Tuning a minibinder against ClpS

The target is the bacterial ATP-dependent Clp protease adapter protein ClpS: MPKGKPRAKPEGDVEVVTEKGTRTEKPRLWRVILHNDDYTTMEFVIEVLTSVFNKTAAEATDLMWQVHRRGACVAGVYTHEVAETKIGRVEAMAREAEFPFLATMERDE

The starting minibinder is: MEELIEALRRAAYEEGDAASVRRVLERFAEDPSLPPELRDILRRVAERIEGFLIGSALINYVRAMAGEPIPEGVRRHAEERLRELLQ

This is the structural model for those sequences.
């Protein structure tokens, strides 16, 4: 039985469940973008990708190459609150290491 | 020093392997136009290098020795990474 879904129940009553259409309704997601610069080391970029974005070593290496070759990479796609939190972690790491490493976020269209 | 920086950049970022970086280090360790201290460091790193990722720290180190204005934290990080490798 395909599902859609149900709603509020009136008292003493029959609950009517309206099944939504098969609309693809994506949550509002945000992509976190890591940007290239002239000083941040390859090792630091990989450390950020593995520790903040949970990438494997292989995935992080590939993304590090994208940052270098394309100027930026998408490190992940998240809800607004999660993306903000991850950017904050990157900013803290970059500040402590004194690298000009920049993370930003934008709507994932 | 610009030639060394460029060669390291190509080896680390374009070739992406330890052998390429090592060959650059060995080549420039014999370059009499470079300061003796730098040549010794290049030689010692070449003997110990196992991957190419140290290449970005090496580039920052050479930039600092060449007198490029780089952020102090970047210079300090490069010096520390080399010290760790050469221990």
């Amino acid at each position: 039985m395909p599902k859609g879904k149900p709603r509020a129940k009136p008292e003493g009553d029959v609950e009517v469940v309206t099944e939504k259409g098969t609309r693809t309704e994506k949550p509002r997601l945000w992509r976190v973008i890591l940007h290239n610069d002239d000083y941040t080391t390859m090792e630091f970029v990989i450390e950020v990708l593995t520790s903040v974005f949970n990438k494997t070593a292989a995935e992080a290496t590939d993304l590090m190459w994208q940052v270098h070759r394309r100027g930026a990479c998408v490190a992940g796609v998240y809800t607004h609150e999660v993306a903000e939190t991850k950017i904050g972690r990157v900013e803290a790491m970059a500040r402590e290491a004194e690298f000009p490493f920049l993370a930003t976020m934008e709507r994932d269209e | 020093m610009e030639e060394l920086i460029e060669a390291l950049r190509r080896a680390a970022y374009e070739e992406g392997d330890a052998a390429s970086v090592r060959r650059v280090l060995e080549r420039f360790a014999e370059d009499p136009s470079l300061p003796p201290e730098l040549r010794d460091i290049l030689r010692r790193v070449a003997e110990r290098i196992e991957g190419f990722l140290i290449g970005s720290a090496l580039i920052n180190y050479v930039r600092a020795m060449a007198g490029e204005p780089i952020p102090e934290g970047v210079r300090r990080h490069a010096e520390e990474r080399l010290r760790e490798l050469l221990q």

Every structure and binding outcome here is a computer prediction, with nothing measured at the bench.

Round 1. The binder takes three swaps: Ile70 to Arg, Arg76 to His and Arg81 to Lys. What they produce is far weaker predicted binding. In the starting design, loop residue Ile70 rests against target Tyr39, while Arg76 and Arg81 in helix 5 form salt bridges with target Glu98 and Glu43. The variant has no reliably modelled position, perhaps because all three contacts are disturbed together. The starting design remains the incumbent.

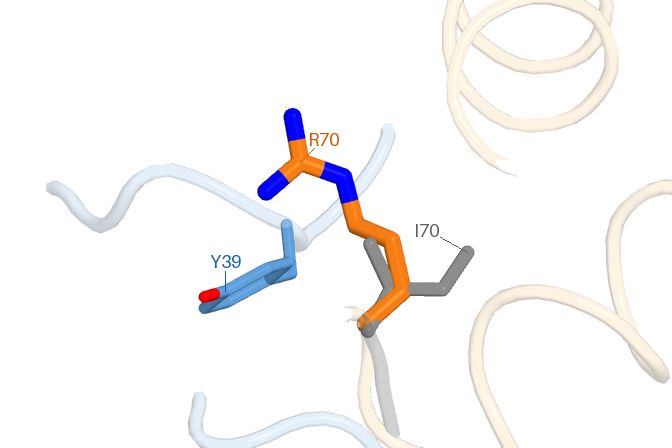
Binder Ile70 to Arg beside target Tyr39, with the old side chain gray, the new one orange and the target residue blue. Each close-up shows one of several predicted models, with close polar atoms joined by dashes; some don't hold up in repeat predictions, and the text doesn't count them.

Round 2. Relative to the incumbent, a binder with Ile54 to Asp, Asn60 to Gln and Gly73 to His is predicted to bind far worse. Before the swaps, Asn60 in helix 4 hydrogen bonds to the backbone of target Tyr39, Ile54 grazes target Glu43, and Gly73 in helix 5 skims target Ala97 and Glu98. Charge repulsion, a longer amide or crowding could each hurt, but the new complex is too uncertain to tell.

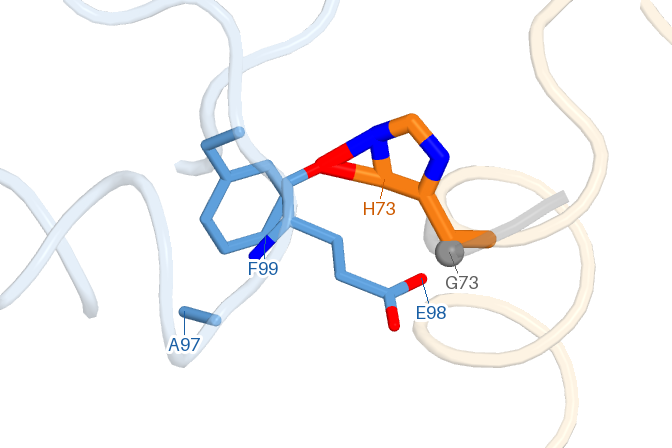
Binder Gly73 to His, with target Ala97, Glu98 and Phe99.

Round 3. So here's the deal with Ala12 to Val, His77 to Asn and Glu80 to Arg: modelled binding improves. In helix 1, Val12 packs against target Met42, which alanine hardly reaches. In helix 5, Asn77 keeps histidine's contact with target Phe99 and adds a hydrogen bond to the target's Ala97 backbone. Position 80 has no stable contact either way. The extra packing and hydrogen bond are both plausible contributors, and all three swaps carry forward.

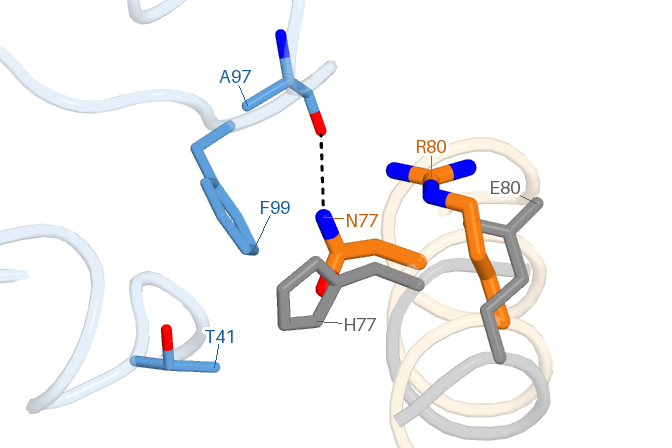
Binder His77 to Asn and Glu80 to Arg, with target Thr41, Ala97 and Phe99.

Round 4. With Tyr13 to Thr, the binder is predicted to hold the target less tightly. This helix 1 tyrosine lies against target Met42 and His68. Threonine keeps only His68, and binder Phe52 also loses its contact with Met42. The large ring probably helps enclose the methionine, so Tyr13 stays.

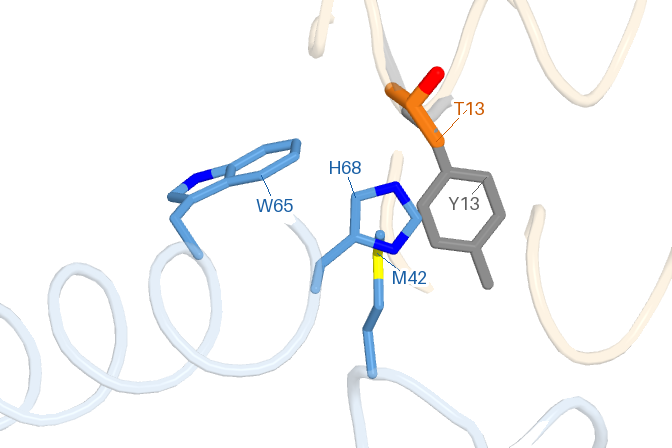
Binder Tyr13 to Thr, with target Met42, Trp65 and His68.

Round 5. The call on Gly16 to Gln, Gly73 to Ala and Arg76 to Lys: a large predicted affinity loss. In the incumbent, loop residue Gly16 brushes target Trp65, Gly73 brushes target Glu98, and Arg76 pairs with that same glutamate. The variant cannot be placed with confidence. Lysine preserves the charge, so the trouble may lie in its shorter reach or in adding side chains where the glycines sit.

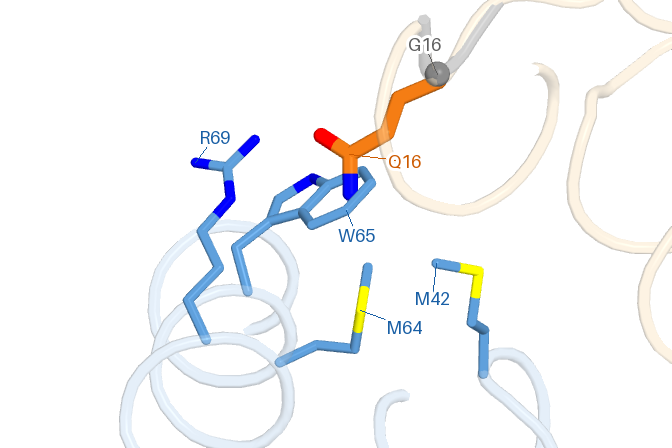
Binder Gly16 to Gln, laid onto the earlier design's pose, with target Met42, Met64, Trp65 and Arg69.

Round 6. The binder with Ile41 to Leu, Asn60 to Leu and Asn77 to Arg is expected to bind far less avidly than the incumbent. Leu60 touches target Tyr39 and Arg77 touches target Ala97 and Phe99, but both asparagines' hydrogen bonds to the target backbone are gone. Binder Arg63 also stops packing against Tyr39, while binder Arg81 gains packing with target Glu43. Position 41 in helix 3 makes no lasting contact. The likely lesson is that packing does not repay the lost hydrogen bonds.

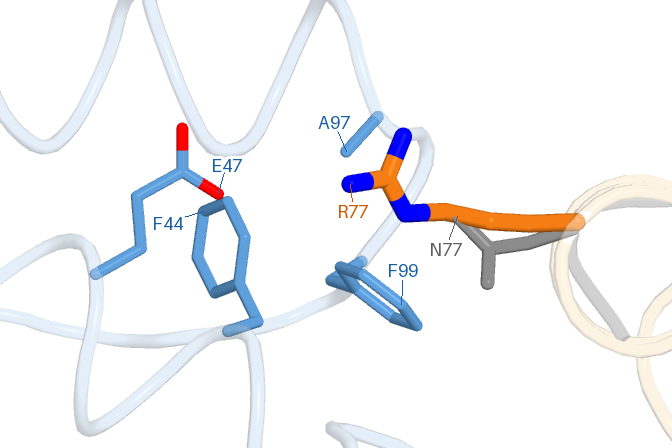
Binder Asn77 to Arg, with target Phe44, Glu47, Ala97 and Phe99.

Round 7. What Ser56 to Asn produces is much weaker computed binding. From helix 4, Ser56 nestles against target Thr41 and Met42 and hydrogen bonds to the Met42 backbone. This single swap leaves no trustworthy bound arrangement. Asparagine can hydrogen bond too, so its larger size is the likely problem this close to the target's main chain.

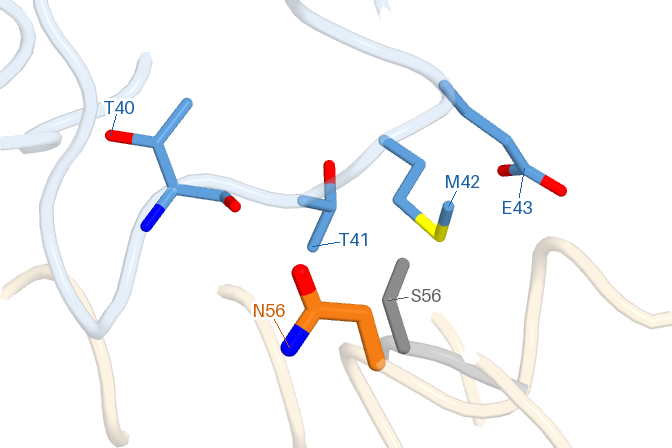
Binder Ser56 to Asn, with target Thr40, Thr41, Met42 and Glu43.

Round 8. Relative to the incumbent, Ile49 to Leu is predicted to bind better. Neither side chain at this binder loop position makes steady contact with ClpS, so the contacts do not explain the gain. Leu49 joins the incumbent.

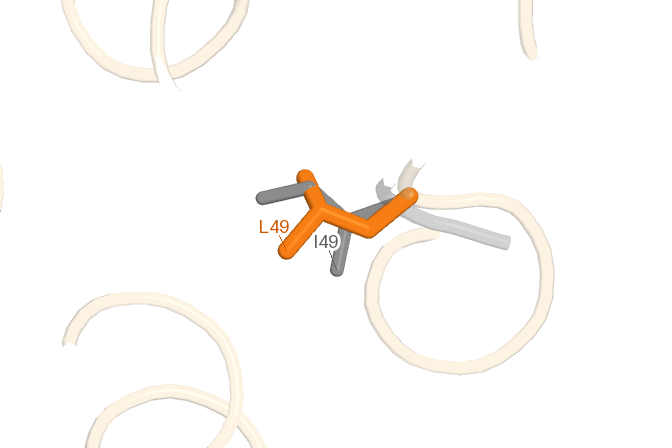
Binder Ile49 to Leu, with no target residue close enough to draw.

Round 9. Here's the deal with Gly73 to Ser: modelled binding is far worse. Where glycine only skims target Ala97 and Glu98, serine presses against Glu98 and hydrogen bonds to its backbone. Meanwhile, binder Asn77 loses its bond to the Ala97 backbone. Even a small side chain here may shift how helix 5 sits, which would also fit the histidine and alanine variants.

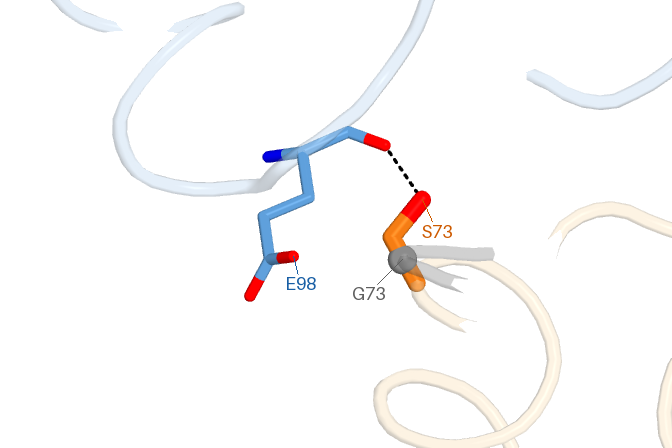
Binder Gly73 to Ser, with target Glu98.

Round 10. With Arg81 to Asp, the binder is predicted to grip much less tightly. The salt bridge to target Glu43 gives way to two neighbouring negative charges. Binder Leu53 picks up packing against Glu43, but that apparently cannot offset replacing attraction with repulsion.

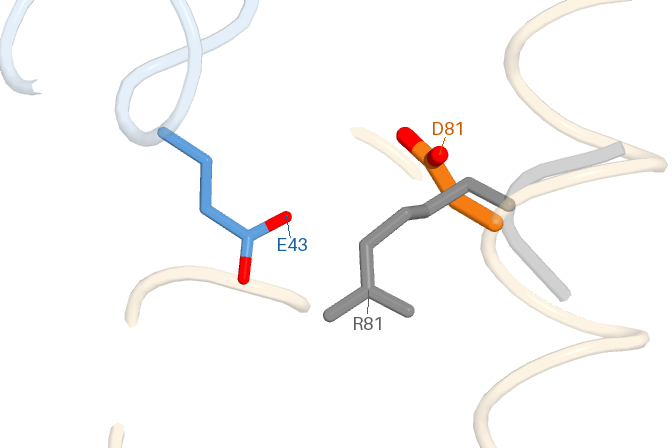
Binder Arg81 to Asp, with target Glu43.

Round 11. The call on Met65 to Ala and Leu85 to Phe: a predicted affinity gain. These binder positions, in helices 4 and 5 respectively, have no persistent target contact before or after, so the interface offers no explanation. Neither swap can be credited alone, and both carry forward.

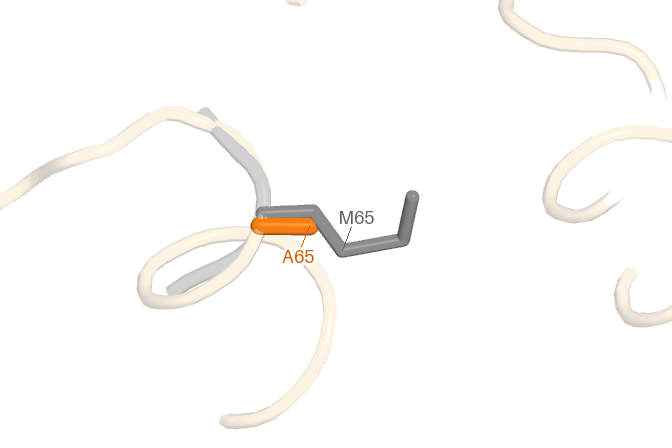
Binder Met65 to Ala, with no target residue near enough to show.

Round 12. The binder with Val12 to Ala and Arg80 to Leu is expected to bind less avidly than the incumbent. Back at alanine, position 12 only grazes target Met42 and Trp65, and Leu80 loses arginine's faint contact with target Ala97 and Glu98. This fits a benefit from valine's packing against Met42, though positions 12 and 80 again change together.

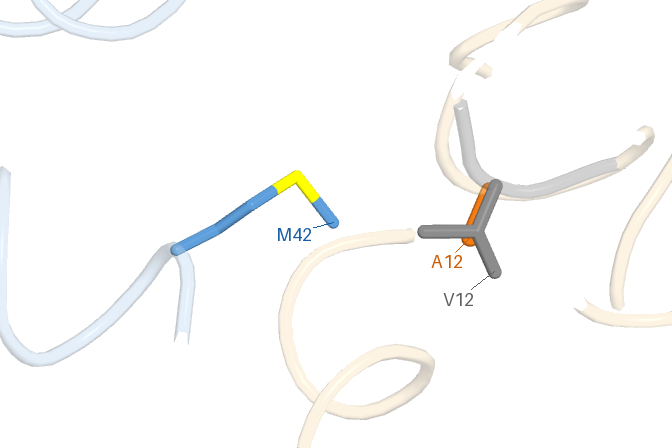
Binder Val12 to Ala, with target Met42.

Round 13. What Ile54 to His, Pro71 to Phe and Arg76 to Asn produce is far weaker predicted binding. In the incumbent, Ile54 lies at the edge of target Glu43, loop residue Pro71 leans on target Tyr39, and Arg76 pairs with target Glu98. No dependable complex emerges. Neutral asparagine cannot form that salt bridge, and removing proline may reshape the loop.

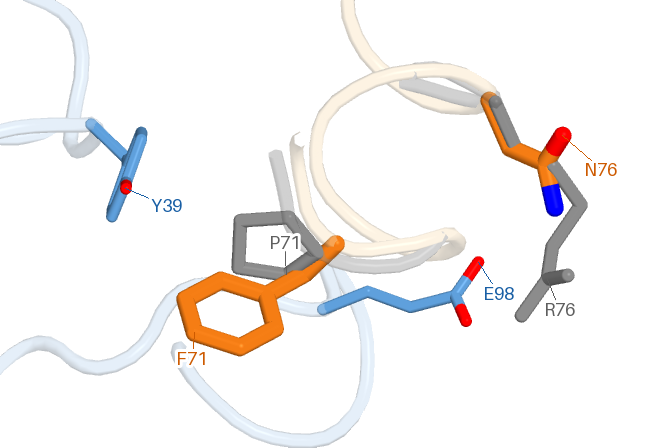
Binder Pro71 to Phe and Arg76 to Asn, laid onto the earlier design's pose, with target Tyr39 and Glu98.

Round 14. Relative to the incumbent, Asn60 to Phe with Ile70 to Lys is computed to bind far worse. Both original residues engage target Tyr39, and the variant's placement is uncertain. Phenylalanine's side chain cannot hydrogen bond to the backbone, and lysine brings charge to a hydrophobic contact, so either could be responsible.

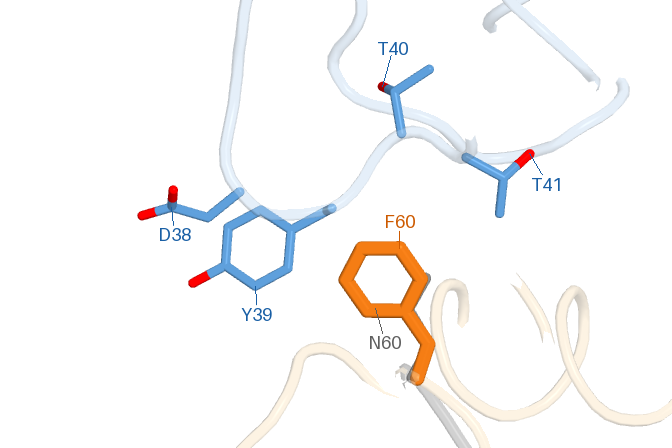
Binder Asn60 to Phe, with target Asp38, Tyr39, Thr40 and Thr41.

Round 15. So here's the deal with Ser56 to Asn, Asn60 to Tyr and Ile70 to Pro: predicted binding is far worse. The original residues supply hydrogen bonds to the target backbone at Met42 and Tyr39, plus packing against Tyr39. The new contacts cannot be read reliably. Asn56 causes a large loss by itself in round 7, so this says little about the other two swaps.

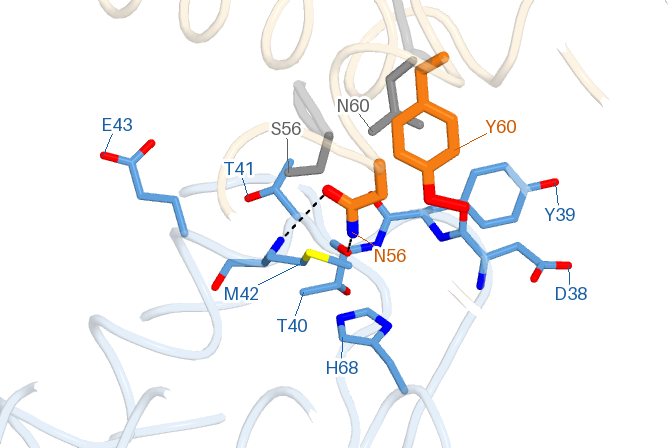
Binder Ser56 to Asn and Asn60 to Tyr, with target residues including Tyr39, Thr41 and Met42.

Round 16. With Phe52 to Tyr, the binder is predicted to hold the target about as tightly. Either ring on helix 4 lies against target Met42 and Trp65, and tyrosine adds a hydrogen bond to Trp65. That bond may only repay the cost of taking the hydroxyl out of water. The incumbent keeps Phe52.

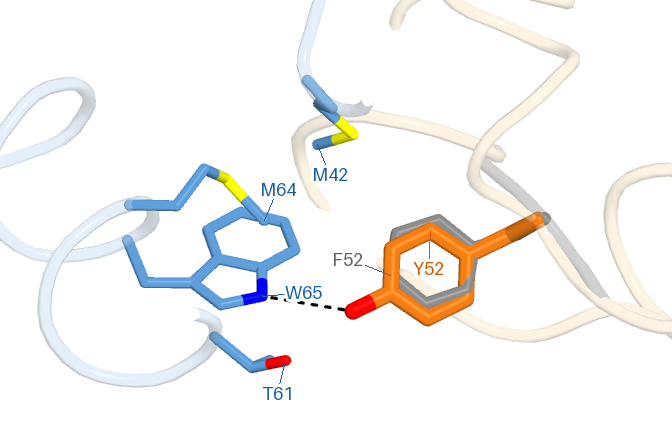
Binder Phe52 to Tyr, with target Met42, Thr61, Met64 and Trp65.

The best design is the one from round 11, predicted to bind far better than the start, with a confidently modelled interface. It carries Ala12 to Val, Ile49 to Leu, Met65 to Ala, His77 to Asn, Glu80 to Arg and Leu85 to Phe.

Its sequence is: MEELIEALRRAVYEEGDAASVRRVLERFAEDPSLPPELRDILRRVAERLEGFLIGSALINYVRAAAGEPIPEGVRRNAERRLREFLQ

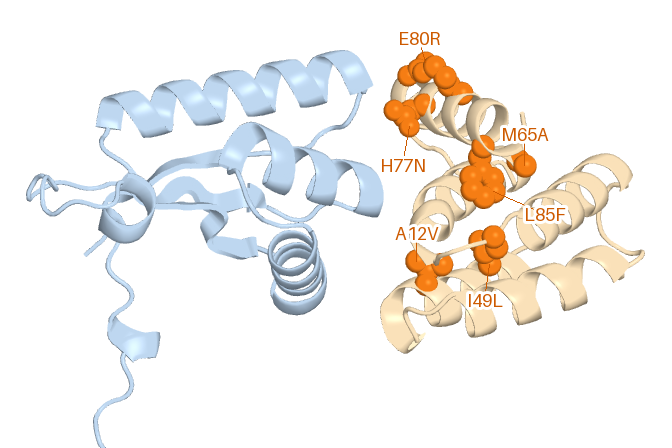
The whole final complex, with the target pale blue, the binder pale orange and the side chains that differ from the start as orange spheres.

The predictions favor hydrophobic cover over two ClpS residues. Target Met42 is surrounded by binder Val12, Tyr13, Leu53 and an aromatic at 52, where Phe and Tyr serve about equally. Target Tyr39 is covered by binder Ile70, Pro71 and Val74, along with Arg63.

They also favor polar side chains that reach the target backbone: binder Ser56 to target Met42, Asn60 to Tyr39, Arg63 to Asp38 and Asn77 to Ala97. Arginines at binder positions 76 and 81 complement target Glu98 and Glu43. Away from the contacts, Leu49 and the Ala65 and Phe85 pair are favored for reasons that remain unclear.

The clearest things to avoid in the binder, each shown by a single swap, are enlarging Ser56, giving Gly73 a side chain, shrinking Tyr13 and putting an acid at 81. Replacing Asn60, Ile70 or Arg76 also looks risky, though that evidence comes only from combined swaps.